# Shaping a minibinder for a TlpA family disulfide reductase

The target is a TlpA family protein disulfide reductase from Salibacterium salarium.

Target sequence: MPLKLKSEMPNIPDTQNWYNDRITKNDLIGEKPALVQFWSISCDLCKQAIPKVNKLCEELKDTITTLSVHMPRSAKDQDIEKVKKTAHKLGIKQPIFIDNNHHLTDAFQNEYVPTYFIFDKDGKLYYVQSGGGGIRLLRKKIHRVLWEQEN

Starting binder: SIFSPEEREEILEDFRELYRSLLEMEPSPPYYEGYPPPEPPRPFTPEELEIFFELYFRFLEIFGRENESMIILRLYYYFRRYGPEYVRRLLQ

Folding the sequences together gives this model.
């Protein structure tokens, strides 16, 4: 089961397994809500959803911070060059943590892909949504957390 | 109920979208190595969805709406494993 609400964002390992950019926990906390996306190159439903998530992230680029986590589901999924090529092809622009050791997967207690975690600006878990559908609801929850942090 | 009729309708709309999203997820640990992926579970019938929503709504009343995403996922998991009738009886 995923993390409990209001849980602190897990620590992000200090490793070199990144694509597009590198980000720390402190970059995700302080001023903006954070959206963390879990996906796998072997997950067809993830790949179908990613274009919609890309549009959402572009629309919100100045109002949220984003992190993509590649979660391998097999040894074939651990091929870093294949992950990078697939992420490029899918147009993923967020920093991508390549979680070959399942460190973030285990810390987030993530059981399904795709899954989205929304943290408030203080790094407390606000919302979790699993599945390839529901982009409108995900957008609604992001706008809700933005509204709550200003009111 | 602590929710207004308008809040109940909003909760129902969100529930429907969350449920559809749950049909489009894949497990974290792979069990596909050496085997084809299992077929997705069948959609719940309308009767099963009514039970699912009723239980979901009751859990929101007890634990608060801020817990909605955890509640729906946990209930979905139990419904798939044990069946809606078993889970409904836990509320009696």
């Amino acid at each position: 089961m995923p993390l409990k609400l209001k849980s602190e964002m897990p620590n992000i390992p200090d490793t070199q397994n990144w694509y597009n950019d590198r980000i720390t926990k402190n970059d995700l906390i302080g001023e903006k809500p954070a959206l963390v996306q879990f996906w796998s190159i072997s997950c067809d439903l993830c790949k179908q959803a990613i274009p919609k998530v890309n549009k959402l992230c572009e629309e919100l680029k100045d109002t949220i911070t984003t992190l993509s986590v590649h979660m391998p589901r097999s040894a074939k999924d651990q091929d870093i060059e294949k992950v990078k090529k697939t992420a490029h092809k899918l147009g993923i622009k967020q920093p991508i943590f390549i979680d070959n050791n399942h460190h973030l997967t285990d810390a987030f207690q993530n059981e399904y892909v795709p899954t989205y975690f929304i943290f408030d600006k203080d790094g407390k878990l606000y919302y979790v949504q699993s599945g390839g559908g529901g982009i409108r609801l995900l957008r609604k929850k992001i706008h809700r957390v933005l509204w709550e942090q200003e009111n | 109920s602590i929710f207004s009729p308008e809040e109940r309708e909003e909760i129902l709309e969100d529930f429907r979208e969350l449920y559809r999203s749950l049909l489009e997820m894949e497990p974290s640990p792979p069990y596909y190595e050496g085997y084809p992926p299992p077929e997705p579970p069948r959609p719940f019938t309308p009767e099963e969805l009514e039970i699912f929503f009723e239980l979901y709504f009751r859990f929101l009343e007890i634990f608060g709406r801020e817990n909605e995403s955890m509640i729906i996922l946990r209930l979905y998991y139990y419904f798939r494993r044990y069946g809606p009738e078993y889970v409904r009886r836990l509320l009696q």

All structures and binding outcomes here are computed predictions, untested by experiment.

## Step 1: D14L

Problem: What does D14L, in the binder's first helix, do to the starting design?

Solution: Predicted affinity decreases, so D14 stays. The aspartate touches target L137 and forms a salt bridge with target K140. Leucine cannot pair with that charge, a plausible cause, although the variant has no reliable modelled placement to inspect.

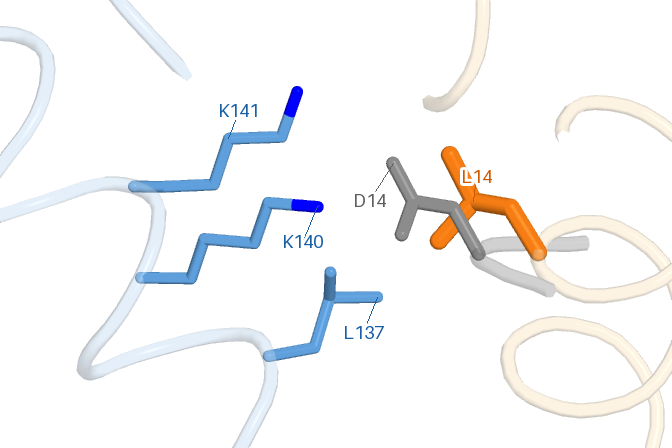
D14L, with the old side chain gray, the new one orange, and target L137, K140 and K141 blue. Here and below, any dashes link polar atoms that lie close in one sampled model; only those that persist from model to model count as bonds in the text.

## Step 2: E17D and L18V

Problem: What follows from shortening two first-helix side chains with E17D and L18V?

Solution: Computed binding goes down, and both are dropped. Binder E17 lies against target G134, R136 and L137, hydrogen bonding to the backbone of the latter two, while binder L18 meets target Q129 and L137. Shorter side chains may not reach, but the new complex is uncertain and neither replacement can be singled out.

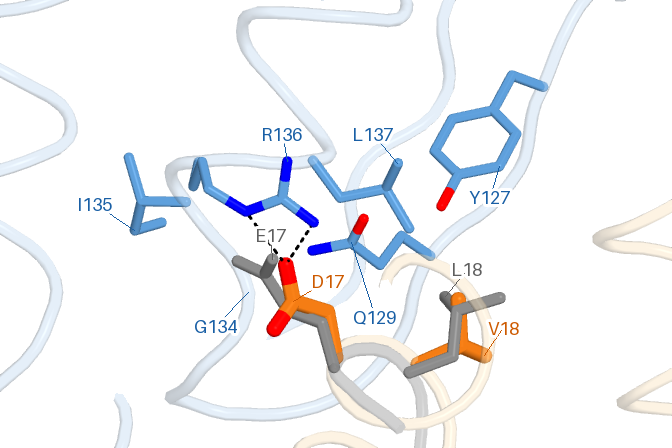
E17D and L18V near target Q129, G134, R136 and L137.

## Step 3: Y32N

Problem: How does the design respond to Y32N, in the loop after its first helix?

Solution: The replacement is predicted to be harmless, but brings no gain and is not kept. Neither tyrosine nor asparagine holds a lasting contact with the target.

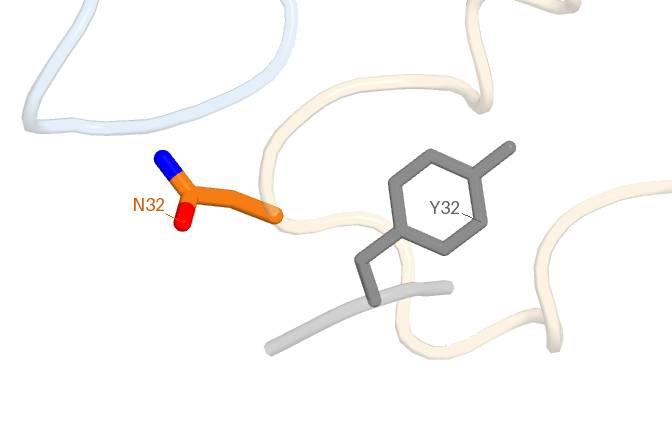
Y32N, with the old binder overlaid on the new pose and no target residue near enough to draw.

## Step 4: Y32L

Problem: What about a hydrophobic replacement at the same position, Y32L?

Solution: Predicted affinity is essentially unchanged, and Y32 remains. Leucine also finds no consistent partner, suggesting that this position contributes little to the interface.

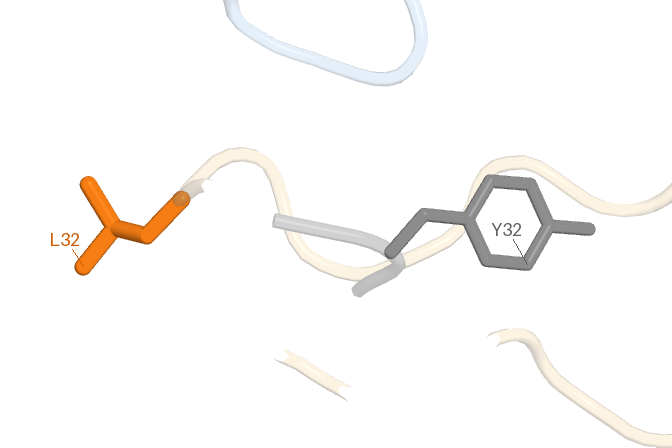
Y32L, with the old binder superimposed on the new pose and the target too distant to draw.

## Step 5: L18V and Y77F

Problem: What happens when L18V is combined with Y77F, in the binder's third helix?

Solution: This variant is predicted to bind more weakly and is set aside. Binder Y77 only grazes target Y112, whereas binder L18 rests against target Q129 and L137. L18V has now appeared in two unfavorable pairs, which makes it a suspect, but it is not isolated and this complex cannot be modelled reliably.

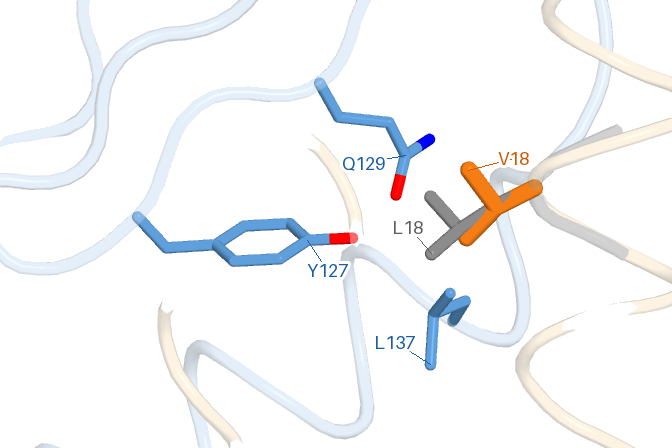
L18V beside target Y127, Q129 and L137.

## Step 6: E17Y

Problem: How does an aromatic ring fare in the first helix, with E17Y?

Solution: Computed binding holds about level, and E17 stays. Tyrosine gives up the hydrogen bonds to the target backbone but still touches target R136 and L137 and hydrogen bonds to R136. The exchange may roughly balance.

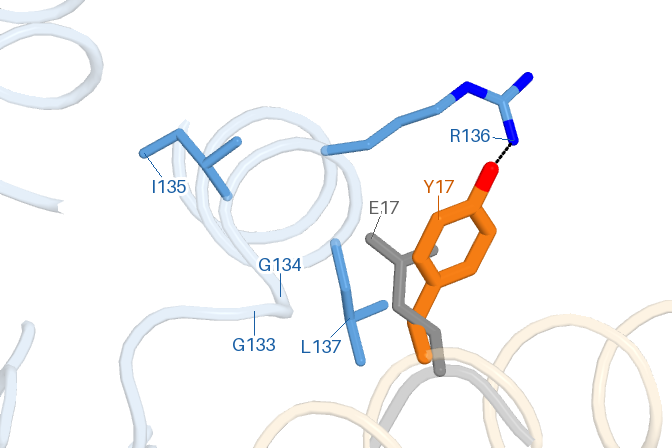
E17Y alongside target G133 through L137.

## Step 7: S28G

Problem: What comes of removing a binder loop side chain with S28G?

Solution: Predicted affinity increases greatly, making this the best design so far. Glycine loses serine's packing against target M71 and E111 but keeps the backbone hydrogen bond to E111. Binder P29 now reaches target M71 and H102, and binder P38 meets target E111, although some contacts elsewhere lapse. Glycine's backbone freedom may let the loop settle more comfortably.

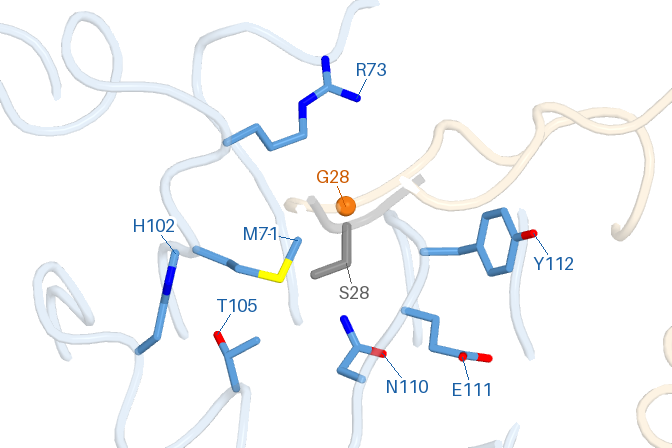
S28G among target M71, R73, H102 and E111.

## Step 8: Y31N and M70Y

Problem: With G28 in place, what do Y31N in the loop and M70Y in the third helix do?

Solution: The pair is predicted to be helpful, and both carry forward. Binder Y70 retains methionine's contacts with target P2, L5 and V128, adds target M1, and hydrogen bonds to the backbone of target L3. Binder Y31 only brushes target Q109 and E111, and N31 has no stable contact. Y70 seems the likelier contributor, though this step cannot separate them.

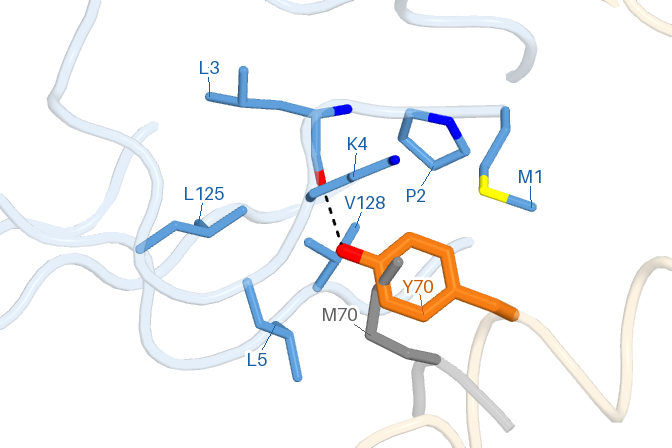
M70Y near target M1, P2, L3, L5 and V128.

## Step 9: L18A and E26S

Problem: What is the effect of L18A in the first helix with E26S in the loop?

Solution: Computed binding goes down, so neither is adopted. Binder A18 scarcely reaches target L137. Binder E26 touches target C43 and L45, hydrogen bonds to the backbone of target D44 and L45, and forms a salt bridge with target R73. Serine keeps a backbone bond to target V113 and hydrogen bonds to R73, but loses the rest of that network. Either truncation could be responsible.

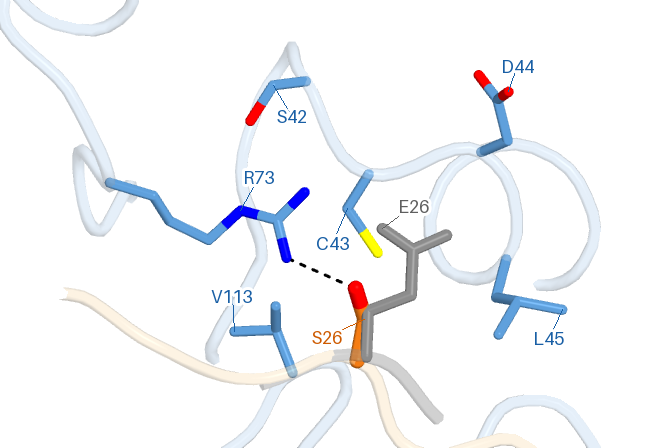
E26S among target C43, D44, L45, R73 and V113.

## Step 10: E24G

Problem: How does E24G, at the end of the binder's first helix, turn out?

Solution: The variant is predicted to bind more tightly and becomes the best design so far. Glycine preserves the backbone hydrogen bond with target G132, while giving up contact with target L45 and a hydrogen bond to target G133. Binder S21, M25 and P36 gain contacts with target Q129, S130 and E111, respectively. Removing the side chain may ease the fit against this glycine-rich target loop.

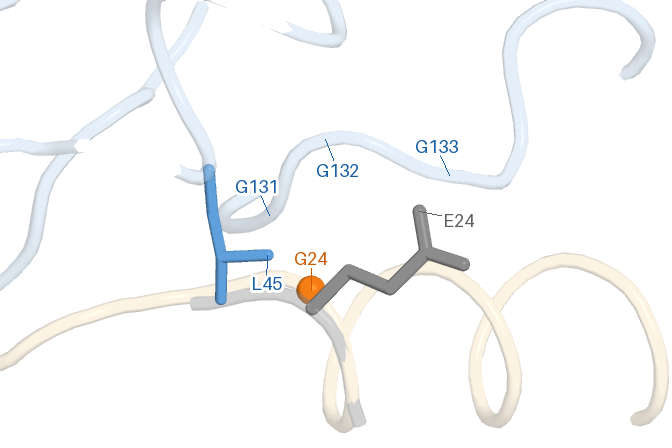
E24G beside target L45, G131, G132 and G133.

## Step 11: P27Y and P29Y

Problem: What if the prolines flanking binder G28 become tyrosines, P27Y and P29Y?

Solution: Predicted affinity decreases sharply, and the prolines stay. Binder Y27 retains the contacts with target R73 and Y112, while binder Y29 trades target R73 for H102 and T105. Binder Y35 and P36 lose touch with target E111. Proline restricts the backbone, so one or both may be holding the loop in a useful shape.

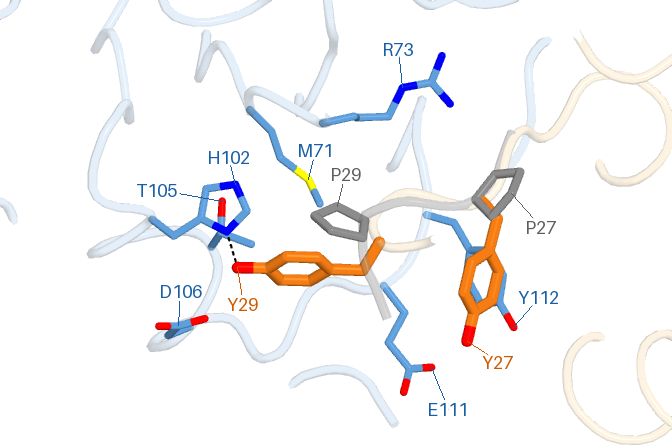
P27Y and P29Y near target R73, H102, T105 and Y112.

## Step 12: R74K

Problem: What does exchanging one positive residue for another, R74K, do in the third helix?

Solution: It is predicted to be harmful, so R74 is retained. The arginine lies against target M1 and forms a salt bridge with target E111. Lysine hardly meets M1 and lacks the bridge, suggesting that arginine's reach and broad tip matter beyond charge alone.

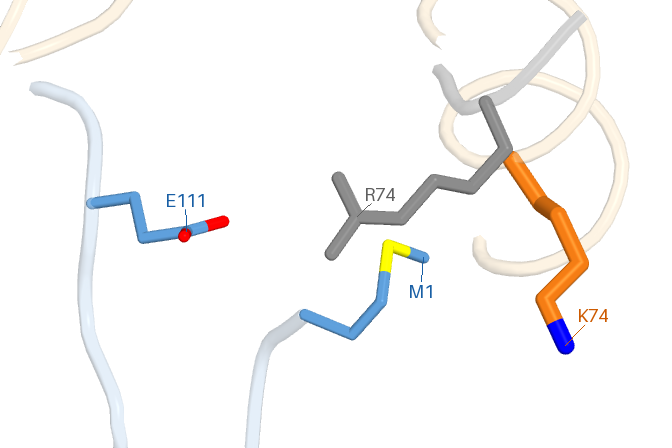
R74K with target M1 and E111.

## Step 13: E68A

Problem: What results from E68A, early in the binder's third helix?

Solution: Computed binding goes up, and A68 joins the best design so far. The salt bridge to target K141 disappears, and alanine makes no lasting contact. Binder P29 regains target H102, while binder S21 and Y77 each lose a contact. These changes do not explain the gain; alanine's preference for helices is one possibility.

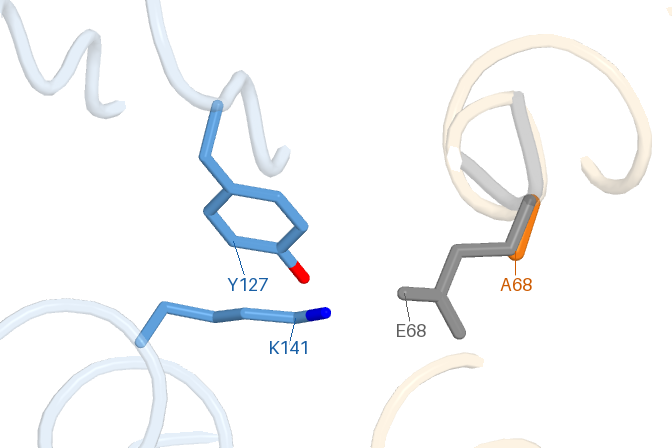
E68A near target Y127 and K141.

## Step 14: Y70Q

Problem: How does the design fare with Y70Q, in the same helix?

Solution: It is predicted to bind more weakly, and Y70 stays. Glutamine only skims target P2 and V128, losing target M1, L5 and the hydrogen bond to L3. This single replacement supports the idea that a large ring with a polar tip suits this mostly hydrophobic patch.

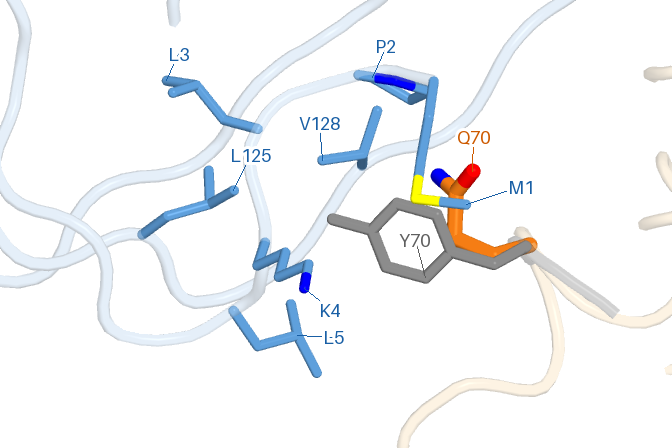
Y70Q beside target M1, P2, L3, L5 and V128.

## Step 15: E10R and E17D

Problem: What do E10R and E17D do together in the first helix?

Solution: Computed binding goes down steeply, and both are discarded. Binder position 10 has no persistent contact before or after. Binder D17 gains a salt bridge with target R136 but loses target G134 and the hydrogen bonds to the R136 and L137 backbone. Tyrosine lost those bonds harmlessly, so their absence is an incomplete explanation. Aspartate's poor fit in helices or the charge reversal at position 10 may contribute.

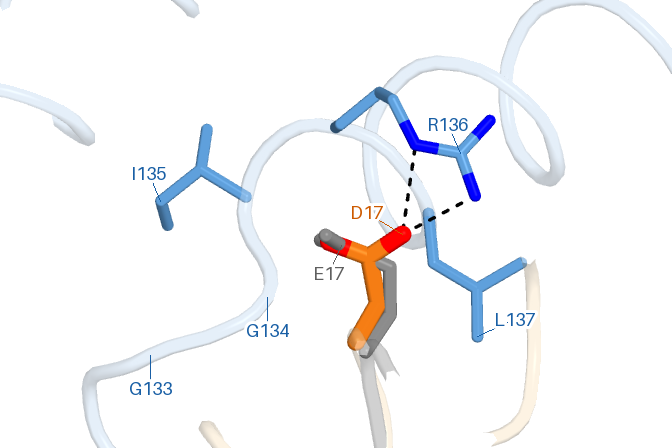
E17D near target G134, R136 and L137.

## The resulting design

The best design overall carries E24G, S28G, Y31N, E68A and M70Y. It is predicted to bind far more tightly than the start, with a confidently modelled interface.

Final binder: SIFSPEEREEILEDFRELYRSLLGMEPGPPNYEGYPPPEPPRPFTPEELEIFFELYFRFLEIFGRENASYIILRLYYYFRRYGPEYVRRLLQ

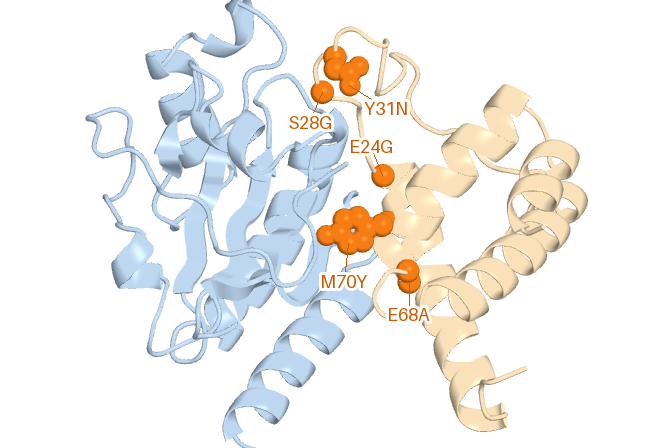
The final complex, with the target pale blue, the binder pale orange and side chains that differ from the start as orange spheres.

## What this target wants

In the binder's first helix, the predictions favor D14 opposite target K140, glutamate or tyrosine at 17, and probably L18 against target L137. They favor glycine at binder positions 24 and 28, where the backbone bonds to target G132 and E111. Binder E26, P27 and P29 appear worth preserving near target R73, although they were changed only in pairs.

In the third helix, the predictions favor alanine at 68, tyrosine at 70 against the target's N-terminal patch, and arginine at 74 beside target M1. Loop position 32 tolerates both replacements tried. The computed results argue against leucine at 14, shorter side chains at 17, 18, 26, 70 or 74, and replacing P27 and P29 together with bulky rings.